# Designing against the arginine-rich face of a ribonuclease P protein

The most distinctive residue of this site is a phenylalanine set among arginines. It gives a binder one aromatic surface to rest against, while the residues around it call for negative charge. The target is the ribonuclease P protein component from Actinomycetota, a protein whose family partners the RNA of a tRNA-processing enzyme. The binder is an 82-residue minibinder.

Target sequence: MSLIGRLHYRRDFDNLRINGKKVKRGFLSVAFNPGDDFSDGVRVAFAIGRSVGGAVVRNRVKRRLREVFHQMINKQISIPSGDYLIRVFPGAENKSFTCLTQTLEKIVEDLRKDIGSRGY

Starting binder sequence: DELEEYAAELMEIGVELADEQIDPDISDDDYDYDMAYLSSLLDMFVILNPEEFEEAIETGSLSVIAARVVAEVIADSKARRQ

A model of the two together, with the target as the first chain:
């Protein structure tokens, strides 16, 4: 059973921004860094764009996407270990849970294919 | 349950304070990363400092916690753009 950690060191956000592999589909963009030699889990942070809404709306979107990600990890053992920053753009606040799930699943699938084809 | 509502309030206060203090000309990219960092620090504050969090609830001083974390993020944001 996989657990989702949290990023909190500024250095890890910097690494994601500068070196992260980025995949965008519609209202979501994900930056991903594989973990260290001794990392074996998933850590997630969310960047909810200011145009998505006020603090209440943005917190709701964050909560829903965290749950989507958690369910994907529990169902899809092949999700790459490492750090994820999920950037959220306007429109996300109006999407169904199914739509959020399908979009994020496609992004993770793109990440998996890219990692495998490059041989990292 | 009630603690979750106060944690949401802390987050809302922090986001609002940061929006007042962040450079209005900041790029969307810089904004998104700074706010993701802020959000993570506020979440971690509640997890790591439950007694201080509960005391702030009792004394009505969640804004003091929010202001401290926001000040750190804003200072970091400014330093990065020099």
């Amino acid at each position: 059973m996989s657990l989702i950690g949290r990023l909190h060191y500024r250095r890890d956000f910097d690494n994601l921004r500068i070196n992260g592999k980025k995949v965008k589909r519609g209202f979501l963009s994900v930056a991903f860094n594989p973990g260290d030699d001794f990392s074996d889990g998933v850590r997630v942070a969310f960047a909810i764009g200011r145009s998505v809404g006020g603090a209440v709306v943005r917190n709701r979107v964050k909560r829903r996407l965290r749950e989507v990600f958690h369910q994907m990890i529990n169902k899809q053992i092949s999700i790459p270990s490492g750090d994820y920053l999920i950037r959220v753009f306007p429109g996300a606040e109006n999407k169904s849970f199914t739509c959020l799930t399908q979009t994020l699943e496609k992004i993770v699938e793109d990440l998996r294919k890219d990692i495998g084809s490059r041989g990292y | 349950d009630e603690l979750e509502e106060y944690a949401a309030e802390l987050m809302e206060i922090g986001v609002e304070l940061a929006d007042e203090q962040i450079d209005p000309d900041i790029s969307d990219d810089d904004y998104d990363y700074d706010m993701a960092y802020l959000s993570s620090l506020l979440d971690m504050f509640v997890i790591l400092n439950p007694e201080e969090f509960e005391e702030a609830i009792e004394t009505g001083s969640l804004s003091v916690i929010a202001a401290r974390v926001v000040a750190e993020v804003i200072a970091d944001s400014k330093a990065r753009r020099q």

The structures and the outcomes below were all computed; no affinity was measured.

The phenylalanine is F13 of the target. Nearby lie R10, R17 and R87, with A47 beside them, and further along are R50, R58 and N59. The starting binder met this face mainly with two helices. Helix 1 carried M11, E12, V15 and D19; helix 2 carried a run of acids and tyrosines from D29 to D43. From helix 4, D76 and R80 also reached the target. This design was the first baseline, and each variant was compared with the best design so far.

## 1. Positions 36 and 76

The affinity conferred by A to L at position 36 and D to N at position 76 was predicted to trail that of the baseline by a wide margin. In the baseline, the binder's small A36 sat against the target's F13 and A47, and D76 formed a salt bridge with R10. The variant had no reliable predicted placement, so its new contacts are unknown. N is neutral and could not have kept that salt bridge, but the pair does not show which substitution mattered. The baseline stayed.

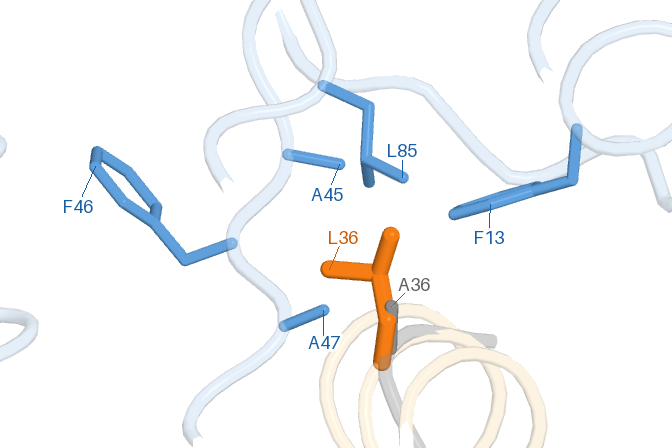
A to L at position 36, laid onto the earlier design's pose, near target residues F13, A47 and L85; old side chain gray, new one orange, target blue. Throughout, dashed lines are the polar contacts of just the one model drawn; the description keeps to bonds found in a majority of the models.

## 2. Positions 12, 27, 29 and 80

As a result of E to R at position 12, S to A at 27, D to F at 29 and R to K at 80, predicted affinity decreased. R12 kept V56 but lost A55, and position 27 met nothing before or after. F29 still lay against R17 and R87, but D29's salt bridges to both were gone. K80 kept its salt bridge with D14 and came close to R17, a like charge. Losing the acid at 29 probably hurt, though four substitutions came together. The baseline stayed.

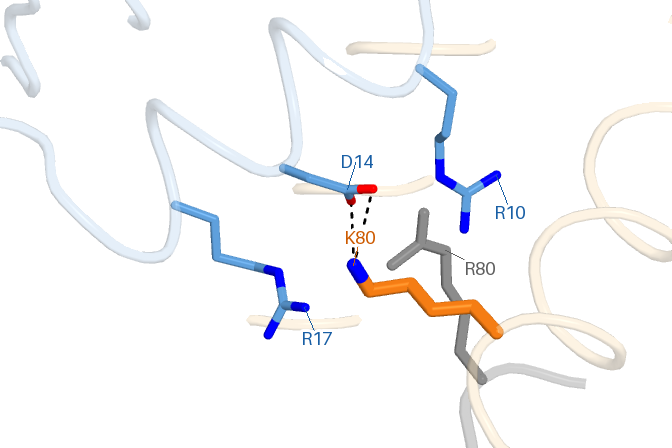
R to K at position 80, with target residues R10, D14 and R17.

## 3. Position 36

Against the baseline, the variant with A to L at position 36 alone lost on predicted affinity, and heavily. A36 had rested against F13 and A47; with L there, the complex again had no dependable predicted pose. Since this was the only substitution, the loss belongs to it. The likely reason is size: L is bulkier than A, and the space beside F13 and A47 may not admit it. The baseline stayed.

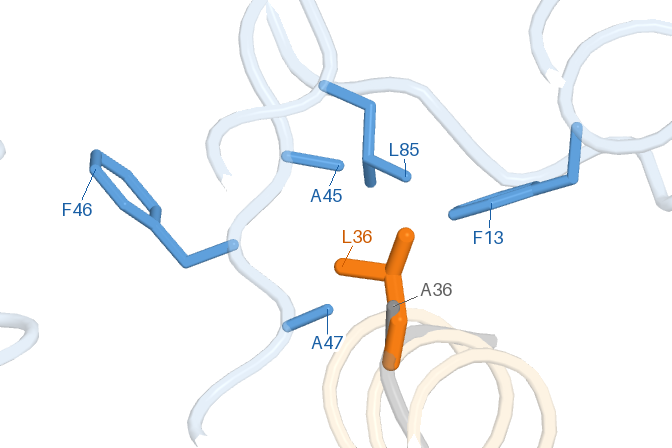
A to L at position 36 on its own, laid onto the earlier design's pose, near F13, F46 and A47.

## 4. Positions 29, 36, 37 and 44

The affinity conferred by D to E at position 29, A to L at 36, Y to F at 37 and M to A at 44 was predicted to fall far short of the baseline's. These positions had met R17 and R87 (D29), F13 and A47 (A36), R10 and F13 (Y37), and R6 and H8 (M44). No trustworthy pose was predicted for the variant. L36 had already been enough for a large loss by itself, so the other three cannot be judged here. The baseline stayed.

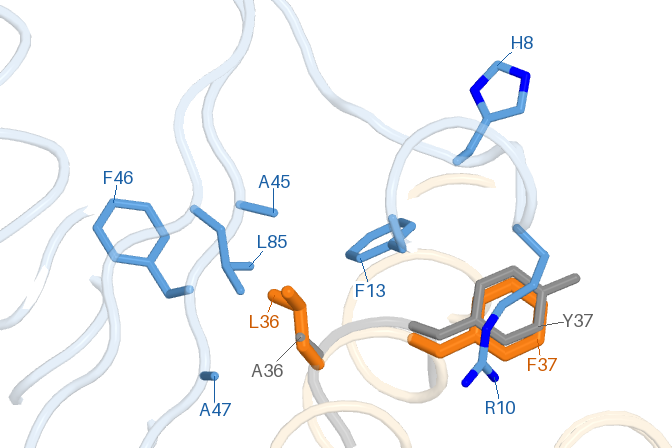
A to L at position 36 and Y to F at position 37, laid onto the earlier design's pose, near H8, R10, F13 and A47.

## 5. Positions 8 and 36

As a result of A to F at position 8 and A to K at position 36, predicted affinity decreased sharply. A8, on helix 1, had only grazed N59, while A36 lay against F13 and A47. The variant's placement could not be predicted with confidence. K, like L, is much larger than A, which may again be the trouble at 36, but F8 was not tested separately. The baseline stayed.

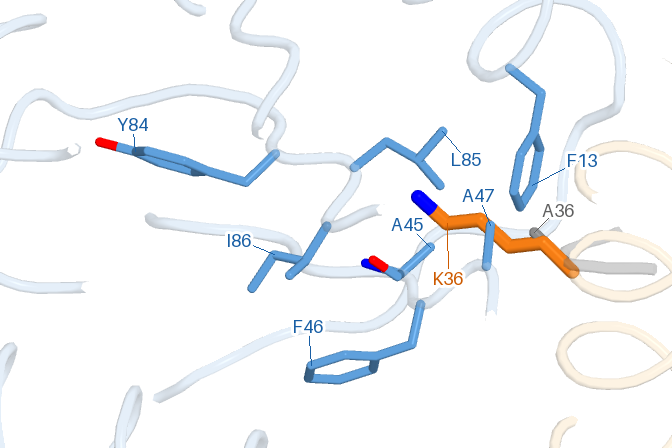
A to K at position 36, laid onto the earlier design's pose, near F13, A47 and L85.

## 6. Position 80

Against the baseline, the variant with R to K at position 80 tied on predicted affinity. R80, on helix 4, had lain along R10 and formed a salt bridge with D14, and K80 did both. Elsewhere, the binder's D43 gained contact with R6 and a salt bridge with R66. The tie probably reflects the positive charge that R and K share, which is what D14 needs. With no gain, the baseline was kept.

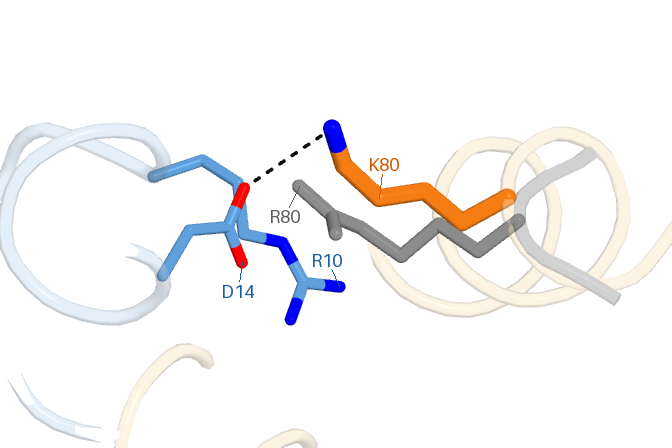
R to K at position 80, with target residues R10 and D14.

## 7. Positions 19, 29, 33 and 80

The affinity conferred by D to K at position 19, D to E at 29, Y to V at 33 and R to H at 80 was predicted to trail the baseline's by a large margin. D19 had formed a salt bridge with R58, D29 with R17 and R87, and R80 with D14; Y33 had rested on R17 and L85. The variant had no pose worth trusting. K19 would set positive charge near R58, a plausible source of harm, but the four effects cannot be separated. The baseline stayed.

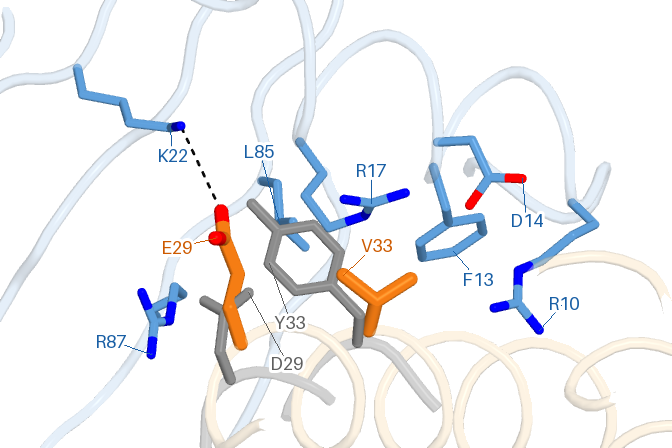
Y to V at position 33 and D to E at position 29, with target residues R17, L85 and R87.

## 8. Positions 29, 33, 37 and 41

As a result of D to E at position 29, Y to V at 33, Y to M at 37 and L to F at 41, predicted affinity decreased. E29 touched R17 and R87 without a salt bridge to either. V33 kept R17 but lost L85, M37 still covered R10 and F13, and F41 made only light contact with H8, R10 and F13. The salt bridges from D30 to R17 and from D34 to R10 also disappeared. Fewer charge pairs may explain the loss, which no single substitution can be assigned. The baseline stayed.

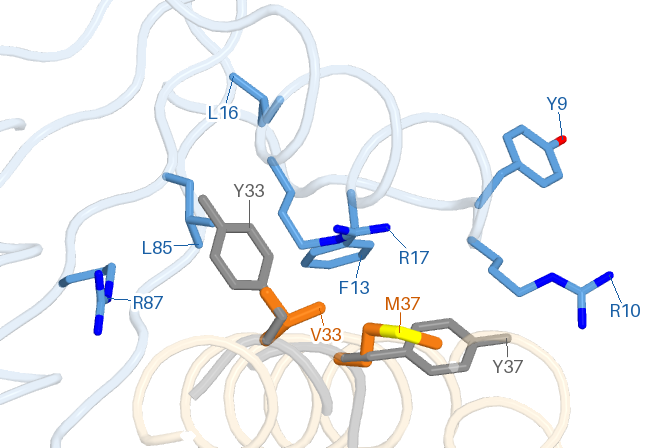
Y to V at position 33 and Y to M at position 37, with target residues R10, F13, R17 and L85.

## 9. Position 37

Against the baseline, the variant with Y to K at position 37 lost on predicted affinity by a wide margin. Y37 had lain across R10 and F13; with K there, no reliable pose was predicted. This was a lone substitution, so the loss is its own. K gives up the aromatic ring that suited F13 and adds positive charge near R10, which probably accounts for the result. The baseline stayed.

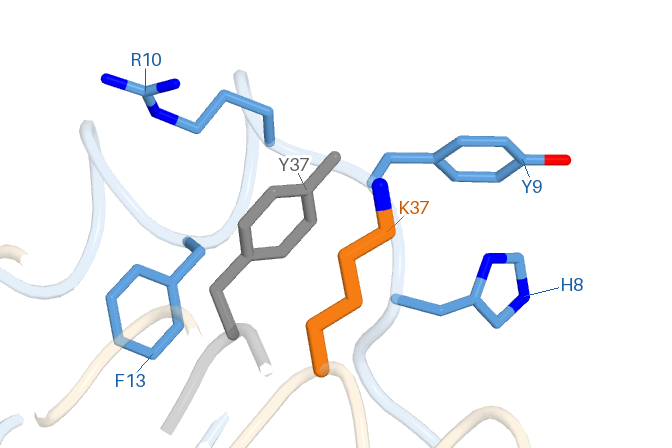
Y to K at position 37, with target residues H8, R10 and F13.

## 10. Positions 12, 26, 28 and 29

The affinity conferred by E to P at position 12, I to F at 26, D to F at 28 and D to E at 29 was predicted to trail that of the baseline. P12 only brushed A55, F26 and F28 met nothing, and E29 merely grazed R17. D19 gained a salt bridge with R50, and Y31 an H-bond to it, while D32 lost contact with R87. The weakened contacts at 12 and 29 probably outweighed those gains, but the substitutions were not separated. The baseline stayed.

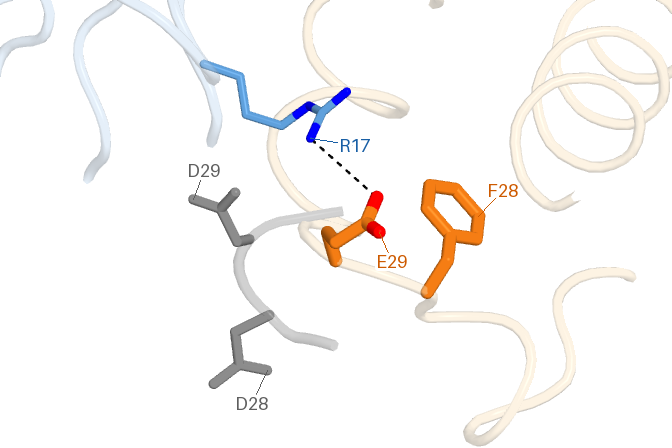
D to E at position 29 and D to F at position 28, with the old binder laid onto the new pose, near R17.

## 11. Position 12

As a result of E to D at position 12, predicted affinity increased. E12 had rested against A55 and V56. D12 kept V56, gave up A55 and formed an H-bond to N59. Elsewhere, D43 gained contact with R6, and S39 lost its H-bond to K62. The polar contact with N59 may have repaid the lost packing. This variant became the new baseline.

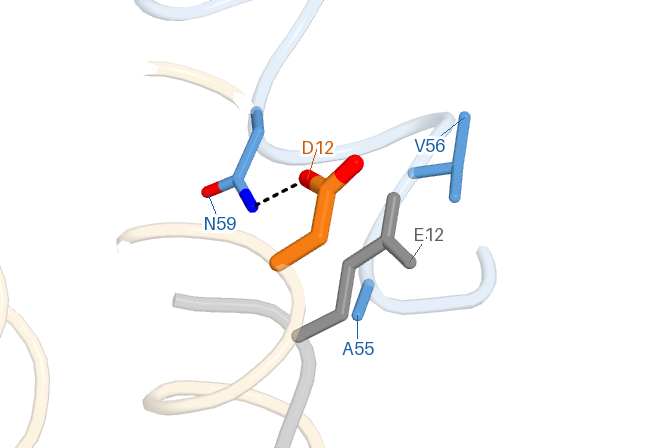
E to D at position 12, with target residues A55, V56 and N59.

## 12. Positions 16, 40, 43 and 48

Against the new baseline, the variant with E to D at position 16, S to Y at 40, D to E at 43 and L to K at 48 lost heavily on predicted affinity. E16 had touched A55. S40 had rested on F13 and H-bonded to the backbone of L7, D43 had formed salt bridges with R6, K62 and R66, and L48 had only skimmed H8. The new pose was too uncertain to read. Y40 is far bulkier than S and may have crowded F13, but nothing here isolates it. The baseline stayed.

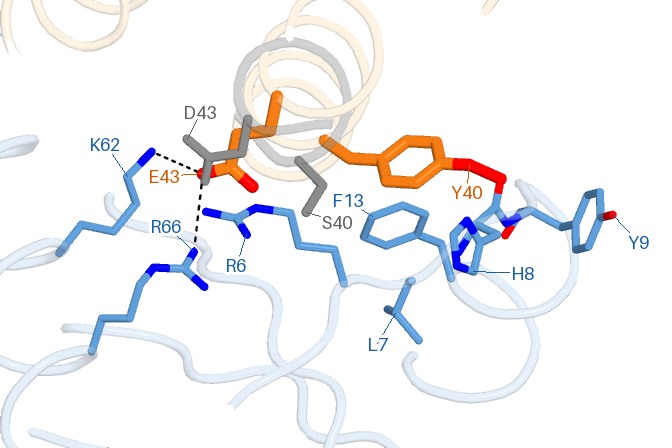
S to Y at position 40 and D to E at position 43, with target residues R6, L7, F13 and K62.

## 13. Positions 11, 12, 15 and 33

The affinity conferred by M to F at position 11, D to Y at 12, V to L at 15 and Y to D at 33 was predicted to be far below the baseline's. M11 had covered N59, D12 had met V56 and N59, V15 had touched A55, and Y33 had lain on R17 and L85. No dependable pose emerged, so the contacts cannot show which of the four was at fault. The baseline stayed.

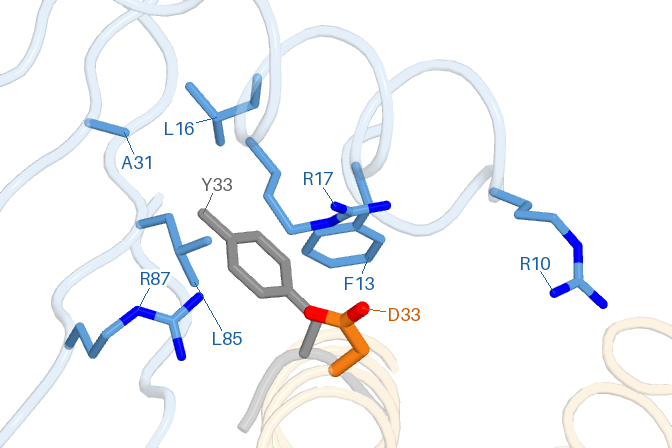
Y to D at position 33, with target residues R17, L85 and R87.

## 14. Position 11

As a result of M to I at position 11, predicted affinity decreased greatly. Yet I11 still rested against N59, as M11 had, and the only other listed change was that D32 lost contact with A47. These contacts do not explain so large a drop. The result shows only that position 11 was sensitive, even to another hydrophobic residue. The baseline stayed.

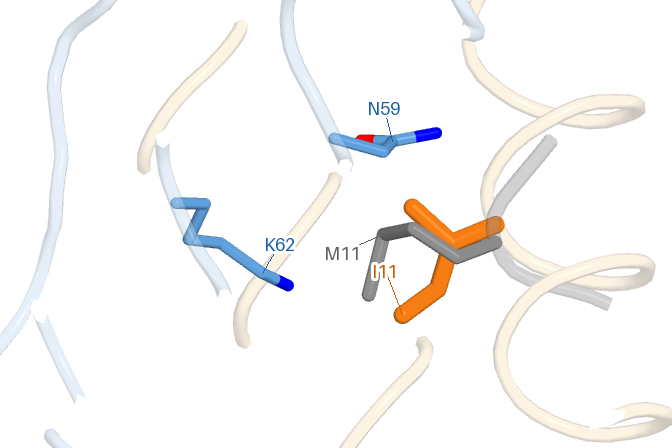
M to I at position 11, with target residues N59 and K62.

## 15. Positions 8 and 29

Against the baseline, the variant with A to N at position 8 and D to E at position 29 won on predicted affinity. A8 had barely met R63, while the larger N8 lay against it. E29 kept a salt bridge with R17, lost the one with R87, and rested along both arginines. The added contact at 8 may have helped, but the two substitutions share the credit. This variant became the new baseline.

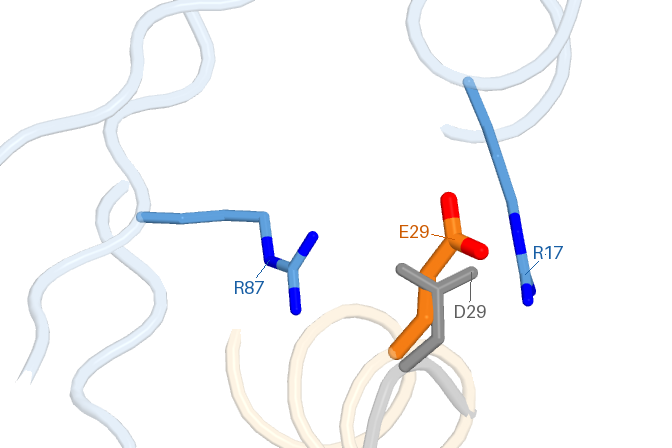
D to E at position 29, with target residues R17 and R87.

## 16. Positions 12, 15, 31 and 33

The affinity conferred by D to E at position 12, V to L at 15, Y to Q at 31 and Y to D at 33 was predicted to exceed that of the baseline. E12 rested on V56 and N59, and L15 stayed on A55. Q31 exchanged Y31's contacts with R50 and R58 for an H-bond to R50. D33 replaced Y33's packing on R17 and L85 with salt bridges to R17 and R87. N8 gained an H-bond to N59, and D19 a backbone H-bond to R50; D28 lost its salt bridge with R50. The new acid at 33 is a likely contributor, though not an isolated one. This variant became the new baseline.

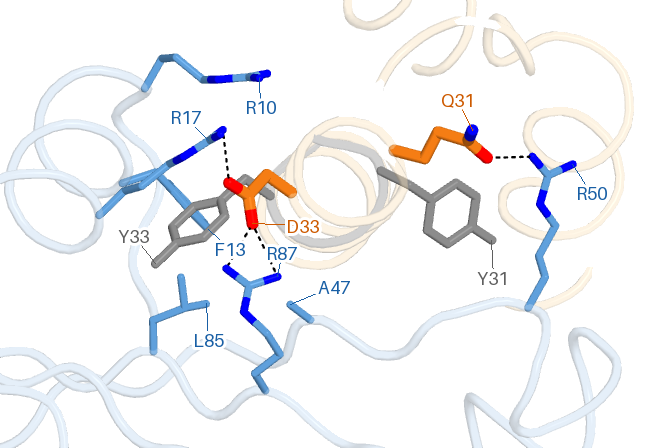
Y to D at position 33 and Y to Q at position 31, with target residues R17, R50, R58 and R87.

## 17. Positions 31 and 33

As a result of Q to Y at position 31 and D to S at position 33, predicted affinity decreased greatly. Y31 regained R50 and an H-bond to R58. S33 formed an H-bond to R10 in place of D33's salt bridges with R17 and R87. E29 also lost its salt bridge with R87, and D19 its contacts with R50. Neutral S cannot replace the charge of D, a probable part of the loss, though the two substitutions were not separated. The baseline stayed.

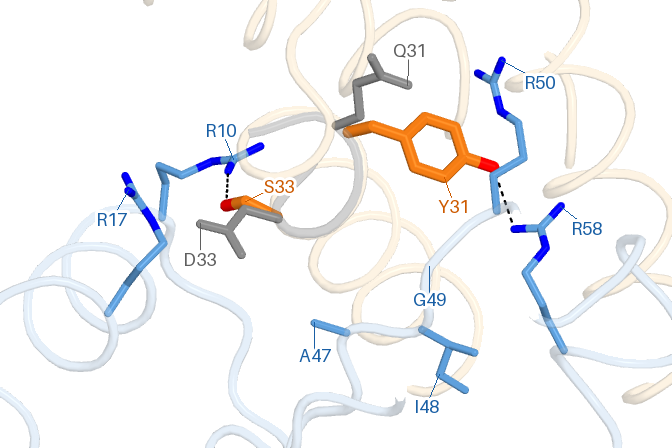
D to S at position 33 and Q to Y at position 31, with target residues R10, R17, R50 and R58.

## The best design

The best design was the variant from section 16, predicted to bind far better than the start. It differed from the start at positions 8, 15, 29, 31 and 33; position 12 had returned to E.

Final binder sequence: DELEEYANELMEIGLELADEQIDPDISDEDQDDDMAYLSSLLDMFVILNPEEFEEAIETGSLSVIAARVVAEVIADSKARRQ

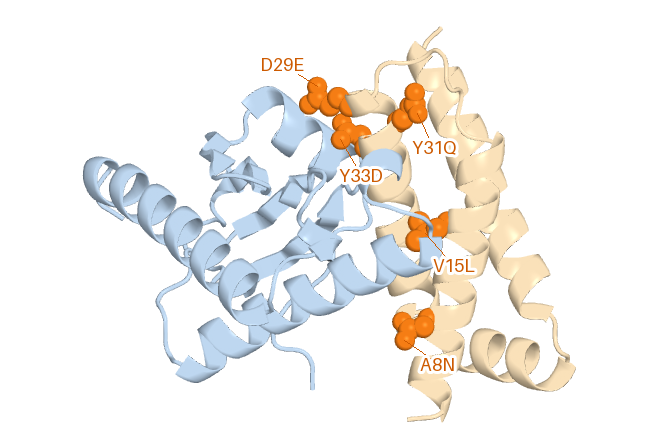
The whole final complex, target pale blue and binder pale orange, with the side chains that differ from the start as orange spheres.

## What this target wants from a binder

The predictions favor acids facing the arginines. In the best design, E29 and D33 paired with R17 and R87, D30 with R17, D34 and D76 with R10, and D43 with R6 and K62. D at 33 also appeared in one losing combination, so its benefit depends on the company it keeps, or was masked there. E at 29 likewise appeared in both winning and losing sets.

Beside F13, the predictions favor a small residue at 36: L alone was costly, and K failed in combination. They favor Y at 37, where K alone was costly; F and M were tried only in losing combinations. M at 11 is best kept, since I alone was costly for reasons the contacts do not reveal.

At 12, both acids served: D improved on E in one background, and E returned as part of a later gain. R, P and Y there appeared only in losing sets. Position 80 needs positive charge near D14, and R and K were predicted equal. N at 8 and Q at 31 belonged to winning combinations, so their separate worth remains open.

What to avoid, then, is bulk at 36, positive charge at 37, and giving up acids that face R17 and R87.